Student: The target is a glutaredoxin family protein, or possibly one domain of it: MSEITLTLIGKPGCHLCDDAEAVVATVVKALPEQNIAVEELSIEDDKELFDSYWDQIPVLLINGKVHNYWRIDPERLTTALKELS

The starting design is an antibody Fv: VH: QVQLVQSGAEVKKPGASVKVSCKASGYTYTRYMIHWVRQAPGQGLEWMGTIFYGSGKPNYAQKFQGRVSMTRDTSTSTVYMELSSLRYEDTAVYYCARRDGYYDYDSSGYYILALQYWGQGTLVTVSS VL: QSVLTQPASVSGSPGQSITISCTGTSSDVGLLSYVSWYQQHPGKAPKLMIYEVSKRPSGVSSRFSGSKSGNTASLTISGLQAEDEADYYCFSEVNPDYKVFGGGTKLTVL

In silico complex, binder last:
């Protein structure tokens, strides 16, 4: 089975980050046959993350590559994940 | 009010480079993106790339990769687009346009996912 | 050629409603999810008319409306007026790797 890592970069108290988390959770739940790991990182915990992403959060990476920033479209994310499996 | 003022018209020879500036004035914060868009005479709008003003991180359209550079100077609130190895087909009006991000991280403020503010345009003519 | 297809021209009479389409490809799903629309008069910079499919910025007439169905977004102008004569572009910025304008539609008011 292909392994897929979703990395959501945000910060505590970020409502858009909460919205992005909800979209990711919904899409992943709809794809139960895929091996998907979700990790969440905070720009408050890492200077390098802050310097790279502070004006782009929330950012979603799929296997380390930017999928989108600020808003995550569930249809695009679903399609992207299906194409990787 | 946000205003974007661009540098003046340029006439360049083939093979030269041009650097167009786009200065923001009025109320300004750092969480926005500048798009560069060009329009050849009688043609439609063509996206060239973006730069995040705060971080300075650019993203270029594949067509221009290797010929375009986007930078910013936070001390003067100015964004630059430099296009090198100019060809006759690069004759166009070059626009900067601002897409606001969020007023803060919690999106409690107003934001628009679109190009709300446009510069006046800079005509670049490539001629022998 | 743009991946967002618009008719080259449309026309209408004062007081009529007209619709300008913007059709994406089936291969780039979601391309129109946050589509925006721009009006451009000759010699002027484009002006934002609609964002996020159907939202109007402050100061844009309620005569302008937007919608989306499947791979087609639409800009509708009701109560057509002479000043609406312009070029209209749809724009997608949902893909971080590329942003794309439609080819543009010239609206003529007869």
């Amino acid at each position: 089975m292909s392994e897929i890592t979703l990395t959501l970069i945000g910060k505590p108290g970020c409502h858009l980050c909460d919205d992005a988390e909800a979209v990711v959770a919904t899409v992943v739940k709809a794809l139960p046959e895929q091996n998907i790991a979700v990790e969440e990182l905070s720009i408050e915990d890492d200077k390098e993350l802050f310097d790279s992403y502070w004006d782009q959060i929330p950012v979603l990476l799929i296997n380390g590559k930017v999928h989108n920033y600020w808003r995550i479209d569930p249809e695009r994310l679903t399609t992207a994940l299906k194409e990787l499996s | 009010q946000v205003q974007l003022v661009q540098s003046g018209a340029e006439v360049k020879k083939p093979g030269a480079s041009v650097k167009v500036s786009c200065k923001a004035s009025g109320y300004t914060y750092t969480r926005y993106m500048i798009h560069w868009v060009r329009q050849a005479p009688g043609q439609g709008l063509e996206w060239m790339g973006t730069i995040f003003y705060g971080s300075g991180k650019p993203n270029y359209a594949q067509k221009f990769q290797g010929r375009v550079s986007m930078t910013r100077d936070t001390s003067t609130s100015t964004v630059y687009m430099e296009l090198s190895s100019l060809r006759y087909e690069d004759t166009a009006v070059y626009y900067c346009a601002r897409r606001d991000g969020y007023y803060d991280y919690d999106s409690s403020g107003y934001y628009i996912l679109a190009l709300q503010y446009w510069g006046q345009g800079t005509l670049v003519t490539v001629s022998s | 050629q743009s991946v967002l297809t618009q008719p080259a021209s449309v026309s209408g009479s004062p007081g009529q409603s007209i619709t300008i389409s913007c059709t994406g490809t089936s291969s780039d799903v979601g391309l129109l999810s946050y589509v925006s629309w721009y009006q451009q008069h000759p010699g002027k910079a484009p002006k934002l008319m609609i964002y996020e499919v159907s939202k109007r910025p402050s100061g844009v007439s309620s005569r302008f409306s937007g919608s989306k169905s499947g791979n087609t977004a639409s800009l509708t102008i009701s109560g057509l007026q002479a000043e609406d004569e312009a070029d209209y572009y749809c724009f997608s910025e949902v893909n971080p790797d590329y942003k794309v304008f439609g080819g543009g539609t010239k609206l003529t008011v007869l």

How does it sit on the target?

Tutor: Numbering runs sequentially along each chain, and residues without a VH or VL label belong to the target. VH CDR-H2 meets the loop around D55, while CDR-H3 reaches K11, C14, L16, I57 and W70. VL covers K65 through Y69, along with R71, D73 and R76. All structures and binding changes here are computed, with no measurement to confirm them.

Student: The first step is VH Y102N with VL V94E. The tyrosine rests against L16 and W70; the valine touches R76 and makes backbone hydrogen bonds to N68 and R76. Is predicted binding lower or higher?

Tutor: Higher, so this becomes the working design. VH N102 keeps L16 and hydrogen-bonds to the I57 backbone, while VL E94 retains the backbone bonds. A small polar group may suit that exposed backbone, though either replacement could be responsible.

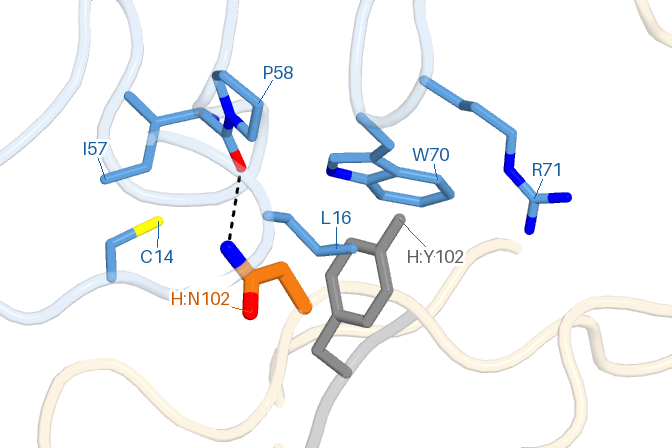
VH Y102N near L16, I57 and W70, with the old side chain gray, the new one orange and target residues blue. In every panel, a dashed line is a polar contact in that particular model; the text goes by what most predictions agree on, which may be fewer bonds.

Student: Should I prioritize VH S55G/D106E? The serine hydrogen-bonds to D55 through both side chain and backbone, and the aspartate forms a salt bridge with K11.

Tutor: No, predicted binding falls. Glycine keeps only the backbone bond, VH E106 finds no lasting partner, and the pose moves. Losing those polar anchors probably costs binding.

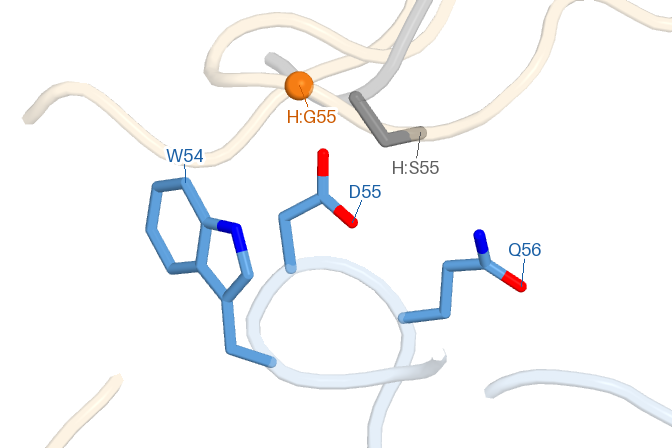
VH S55G beside W54, D55 and Q56.

Student: What happens with VH Y29S/M33E? In CDR-H1, the tyrosine has no regular contact and the methionine leans on W70.

Tutor: Modelled binding improves, and both are carried forward. VH E33 lies against Y69 and W70 and hydrogen-bonds to Y69, a plausible source of the gain since VH S29 stays off the target. VH Y103 also picks up K11, C14 and L16.

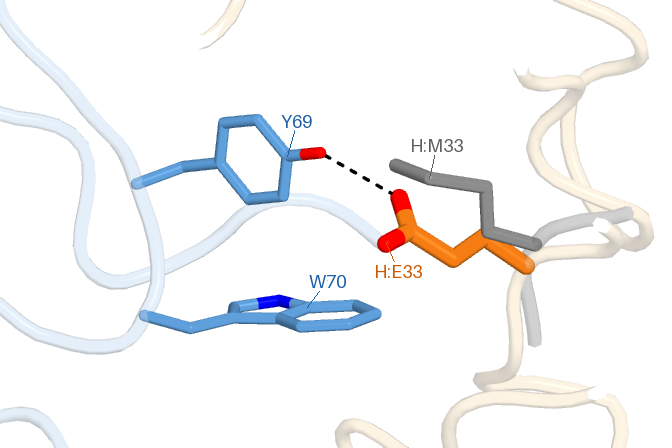
VH M33E beside Y69 and W70.

Student: In CDR-L1, VL S27 makes no lasting contact, while VL Y34 lies against R71 and D73. Is binding lower or higher after VL S27G/Y34S?

Tutor: Neither; it is predicted to be essentially the same, so the working design stands. Neither new residue holds the target, suggesting the tyrosine's contacts contribute little.

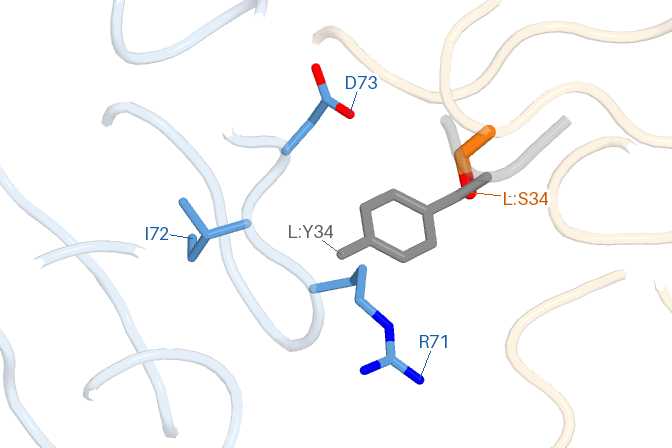
VL Y34S near R71, I72 and D73.

Student: Is VH E33T/Y103N worth prioritizing? The glutamate engages Y69 and W70; the tyrosine touches K11, C14, L16 and I57.

Tutor: No, binding is expected to fall. Threonine keeps W70 but loses Y69, and asparagine loses the tyrosine's contacts. Both sites may contribute, and new backbone bonds from neighboring CDR-H3 residues apparently don't compensate.

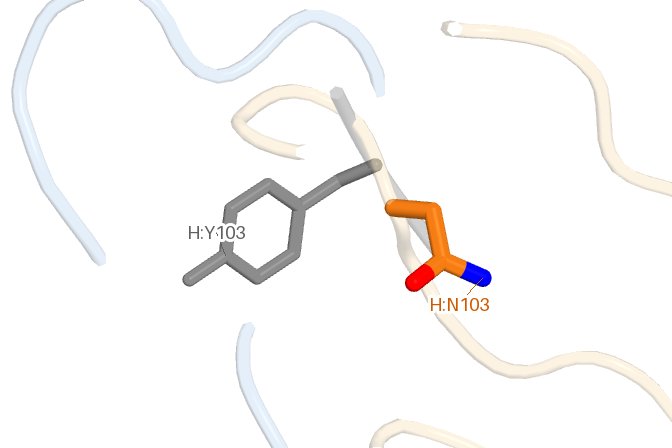
VH Y103N, with the old binder overlaid on the new pose and no target residue near enough to draw.

Student: What if we go with VH E33H and VL S33I? That glutamate hydrogen-bonds to Y69, and the serine to D73.

Tutor: Predicted binding gets much weaker. No reliable pose emerges, so the new contacts are unknown. Isoleucine cannot replace the serine's hydrogen bond, and histidine may fit poorly beside Y69.

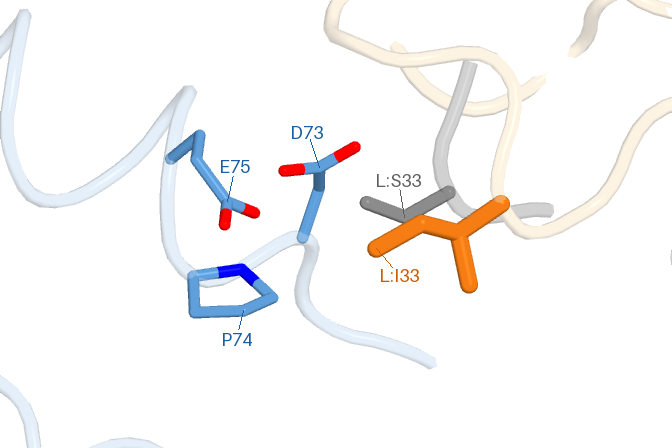
VL S33I near D73, P74 and E75.

Student: Does VH Y32V/G54R lower or raise binding? The tyrosine only grazes W70, and the glycine brushes W54 and D55.

Tutor: It lowers it sharply in the prediction. Arginine reaches W54, while valine has no stable contact. Such small contact changes don't explain the drop; perhaps CDR-H2 needs glycine's compactness or backbone freedom.

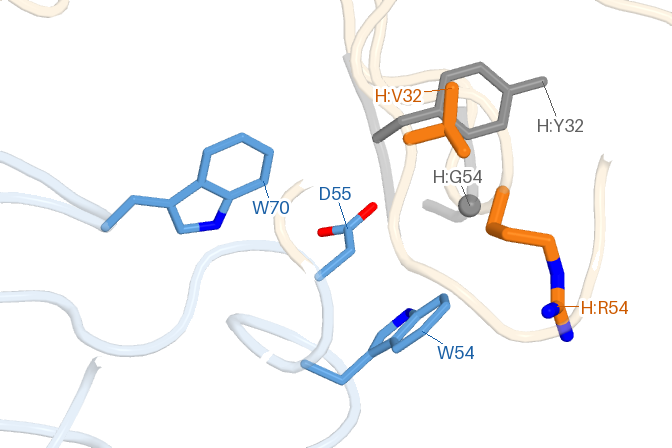
VH Y32V/G54R near W54, D55 and W70.

Student: Should I favor VH F52L/R99I? The phenylalanine sits among D55, Q56, Y69 and W70, and the arginine lies on W70.

Tutor: There's no particular reason to; computed binding is about unchanged, and neither is kept. Leucine holds all but Y69, isoleucine still meets W70, and VH K57 gains a hydrogen bond to Q56. Nonpolar contact may be enough at both positions.

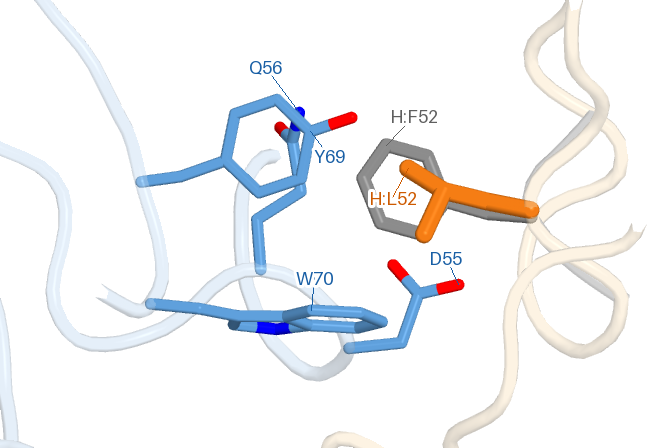
VH F52L among D55, Q56, Y69 and W70.

Student: What happens with VH F52Y and VL D28G? The phenylalanine occupies that same niche, and the aspartate has no steady partner.

Tutor: Predicted binding weakens greatly, with no dependable pose. The added hydroxyl might crowd the niche, or glycine might loosen CDR-L1.

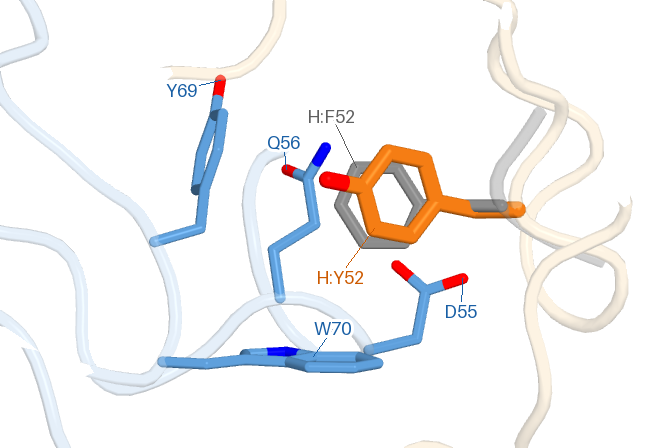
VH F52Y among D55, Q56, Y69 and W70.

Student: Take VH L113K with VL G30F/L31I. VH L113 rests on W70 and R71, VL G30 skims D73 and R76, and VL L31 makes no regular contact. Lower or higher?

Tutor: Far lower, as modelled. The pose shifts, lysine keeps R71 but loses W70, and VH Y103 leaves K11, C14 and L16. VL F30 reaches E75, R76 and T79, while VL I31 stays clear. A positive charge beside R71 is probably unfavorable, though the bulky phenylalanine could also displace the binder.

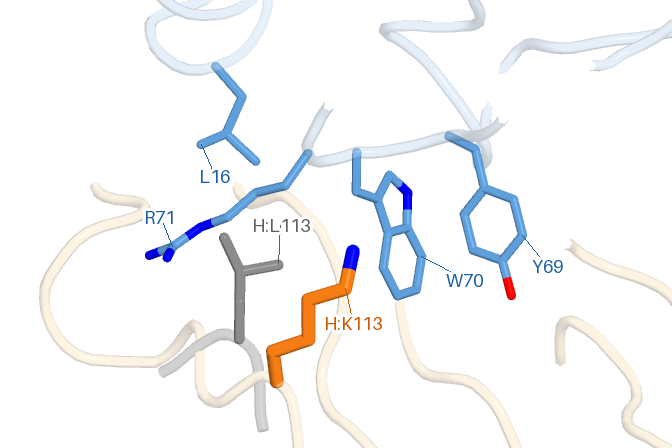
VH L113K near L16, Y69, W70 and R71.

Student: Would you prioritize VH F52I with VL L32V/K99G? The phenylalanine contacts D55, Q56, Y69 and W70, the leucine holds nothing steadily, and the lysine just reaches Y69.

Tutor: No, predicted binding falls steeply, and there is no trustworthy pose to inspect. Isoleucine's branch near the backbone may fit badly, but the VL replacements could also disturb their loops.

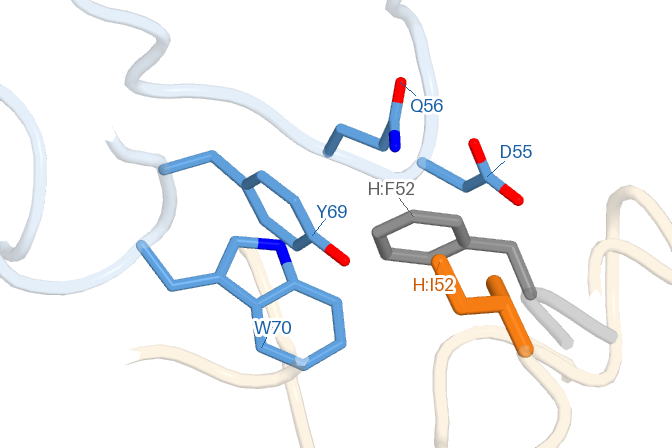
VH F52I among D55, Q56, Y69 and W70.

Student: What about VH F52L/L113F with VL K99R? Again, VH F52 fills the niche by Q56, VH L113 touches W70 and R71, and VL K99 grazes Y69.

Tutor: Computed binding improves, giving a new working design. VH F113 spans L16, W70 and R71, and VL R99 hydrogen-bonds to Y69. VH L52 gives up Y69, while VH G54 and VH K57 gain bonds to D55 and Q56. The broader ring and arginine's reach are plausible contributors, since VH F52L brings no gain in its earlier pairing. VH Y103 loses K11, C14 and L16, so those contacts seem dispensable here.

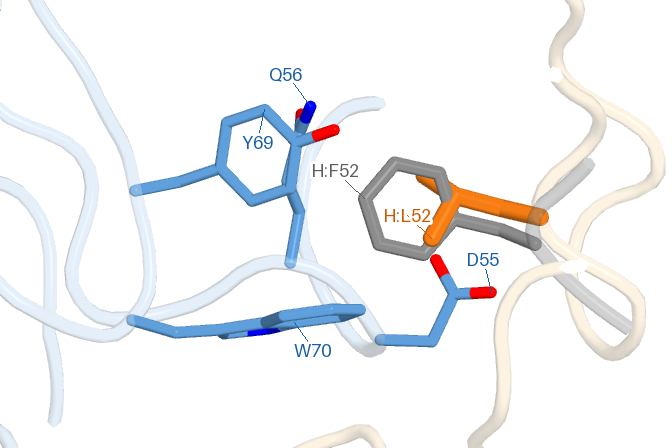
VH F52L beside D55, Q56, Y69 and W70.

Student: The serine at VH 55 bonds to D55, and VH F113 covers L16, W70 and R71. Is binding lower or higher after VH S55T/F113E?

Tutor: Lower, by prediction. Threonine keeps the D55 bonds and adds W54. Glutamate forms a salt bridge with R71 but loses L16, and CDR-H3 drops its backbone bonds to H15 and I57. The salt bridge seems a poor trade for nonpolar coverage, though threonine may share the cost.

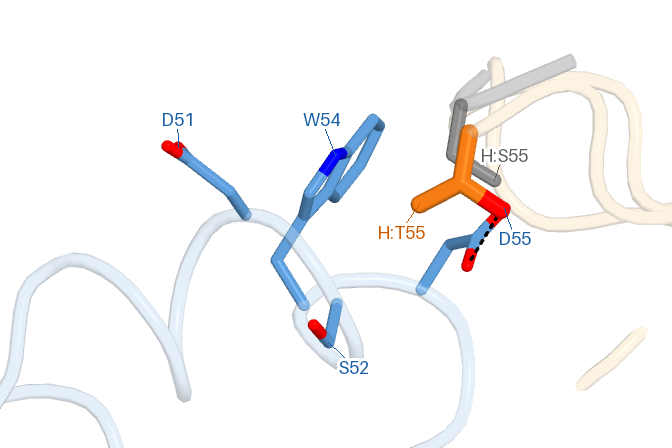
VH S55T near D51, S52, W54 and D55.

Student: Should VH R31I/S107K/S108F be a priority? The arginine lies on W54, VH S107 brushes H15, and VH S108 rests against it.

Tutor: Not especially; expected binding is about level, so the working design stays. Isoleucine touches W54 and D55, lysine still only brushes H15, and phenylalanine rests on it. These positions appear tolerant.

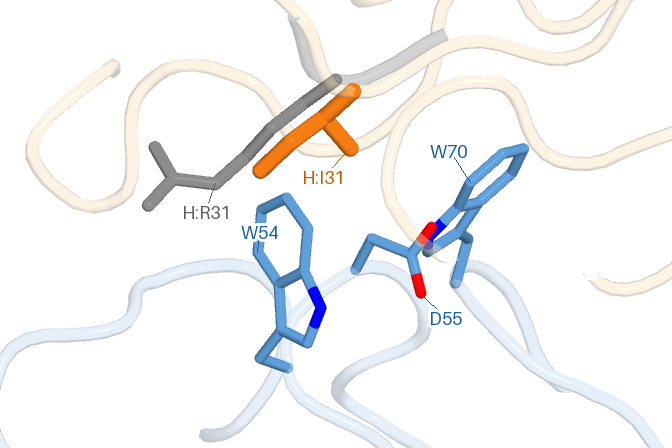
VH R31I near W54, D55 and W70.

Student: What happens with VH Y110S/L115M? Neither of these CDR-H3 residues has a lasting target contact.

Tutor: Nothing really; predicted binding is roughly unchanged, and they aren't adopted. The new residues also stay off the target, which probably explains it.

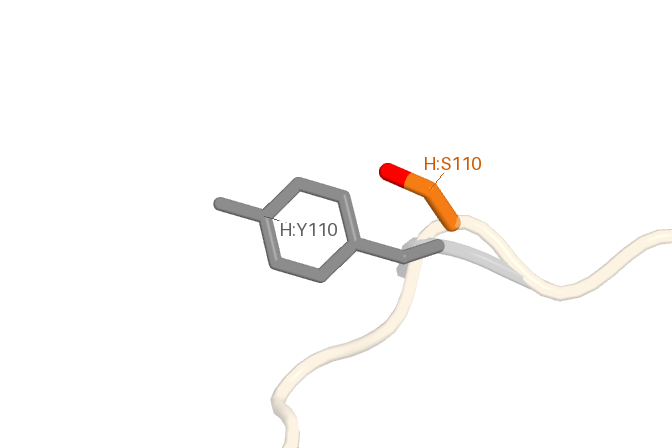
VH Y110S, with no target residue near enough to draw.

Student: VH G54 bonds to D55 through its backbone, and VH N102 touches L16 and bonds to the I57 backbone. Lower or higher with VH G54I/N102Y?

Tutor: Predicted binding is much lower, and no convincing pose forms. Tyrosine would forfeit the asparagine's bond, but the starting design accommodates it. That casts suspicion on VH 54, where arginine also accompanies a large drop.

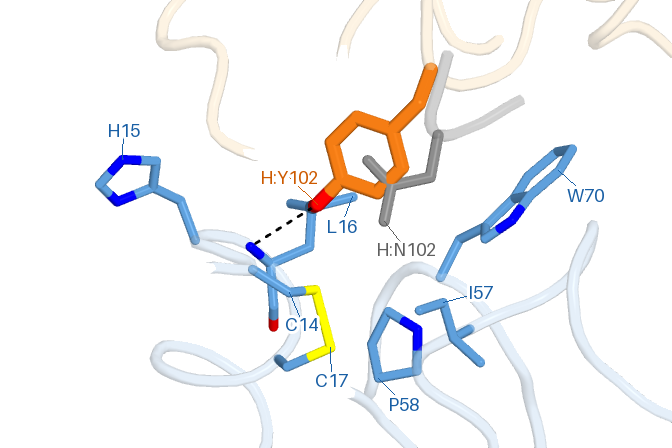
VH N102Y near C14, L16, I57 and W70.

Student: Should I prioritize VH Y105E with VL E94D? The tyrosine nestles against K11, C14 and I57 and bonds to the backbones of H15 and W54. The glutamate makes backbone bonds to N68 and R76, close to the like-charged D73.

Tutor: No, modelled binding falls sharply. VL D94 keeps those bonds. VH E105 gains a salt bridge with K11 but loses the W54 bond, and VH N102 lets go of L16 and I57. A carboxylate probably substitutes poorly for a ring in this partly nonpolar site, though the VL change isn't tested separately.

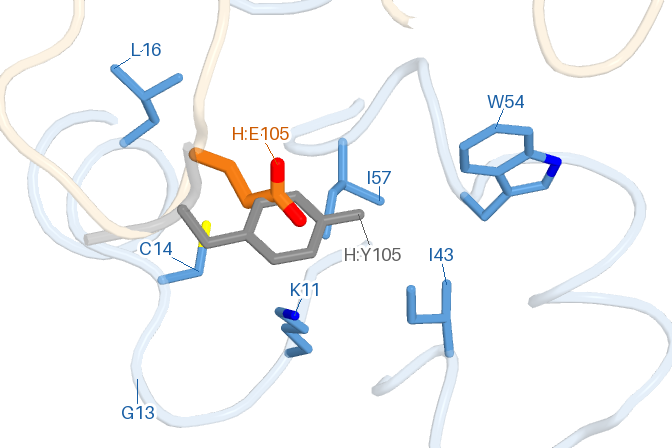
VH Y105E near K11, C14, L16, W54 and I57.

Student: Which design comes out best overall?

Tutor: The one carrying VH Y29S/M33E/F52L/Y102N/L113F and VL V94E/K99R. It has a confident modelled interface and is predicted to bind far better than the start: VH: QVQLVQSGAEVKKPGASVKVSCKASGYTSTRYEIHWVRQAPGQGLEWMGTILYGSGKPNYAQKFQGRVSMTRDTSTSTVYMELSSLRYEDTAVYYCARRDGNYDYDSSGYYIFALQYWGQGTLVTVSS VL: QSVLTQPASVSGSPGQSITISCTGTSSDVGLLSYVSWYQQHPGKAPKLMIYEVSKRPSGVSSRFSGSKSGNTASLTISGLQAEDEADYYCFSEENPDYRVFGGGTKLTVL

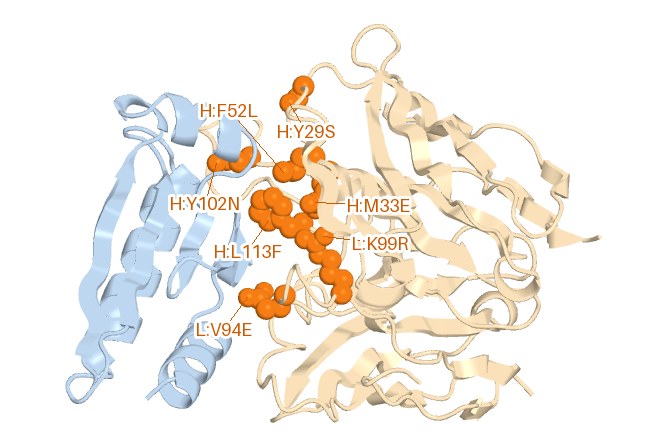
The final complex, with the target pale blue, the binder pale orange and side chains that differ from the start as orange spheres.

Student: So what does this target want from a binder?

Tutor: The predictions favor nonpolar coverage ringed by well-placed hydrogen bonds, although replacements always come in groups, so individual roles are inferred. Phenylalanine at VH 113 covers L16, W70 and R71, and tyrosine at VH 105 fills the site by C14 and I57. Asparagine at VH 102 meets the I57 backbone, while glutamate at VH 33 and arginine at VL 99 bond to Y69. Around D55, the favored set is leucine or phenylalanine at VH 52, glycine at VH 54 and serine at VH 55. Serine at VL 33 and glutamate at VL 94 hold the region around D73 and R76.

The predictions argue against charges at VH 105 or VH 113, even when they make salt bridges, and against bulk at VH 54. They also disfavor threonine or histidine at VH 33 and, less certainly, tyrosine or isoleucine at VH 52. There appears to be more freedom at VH 31, 107, 108, 110 and 115, and at VL 27 and 34.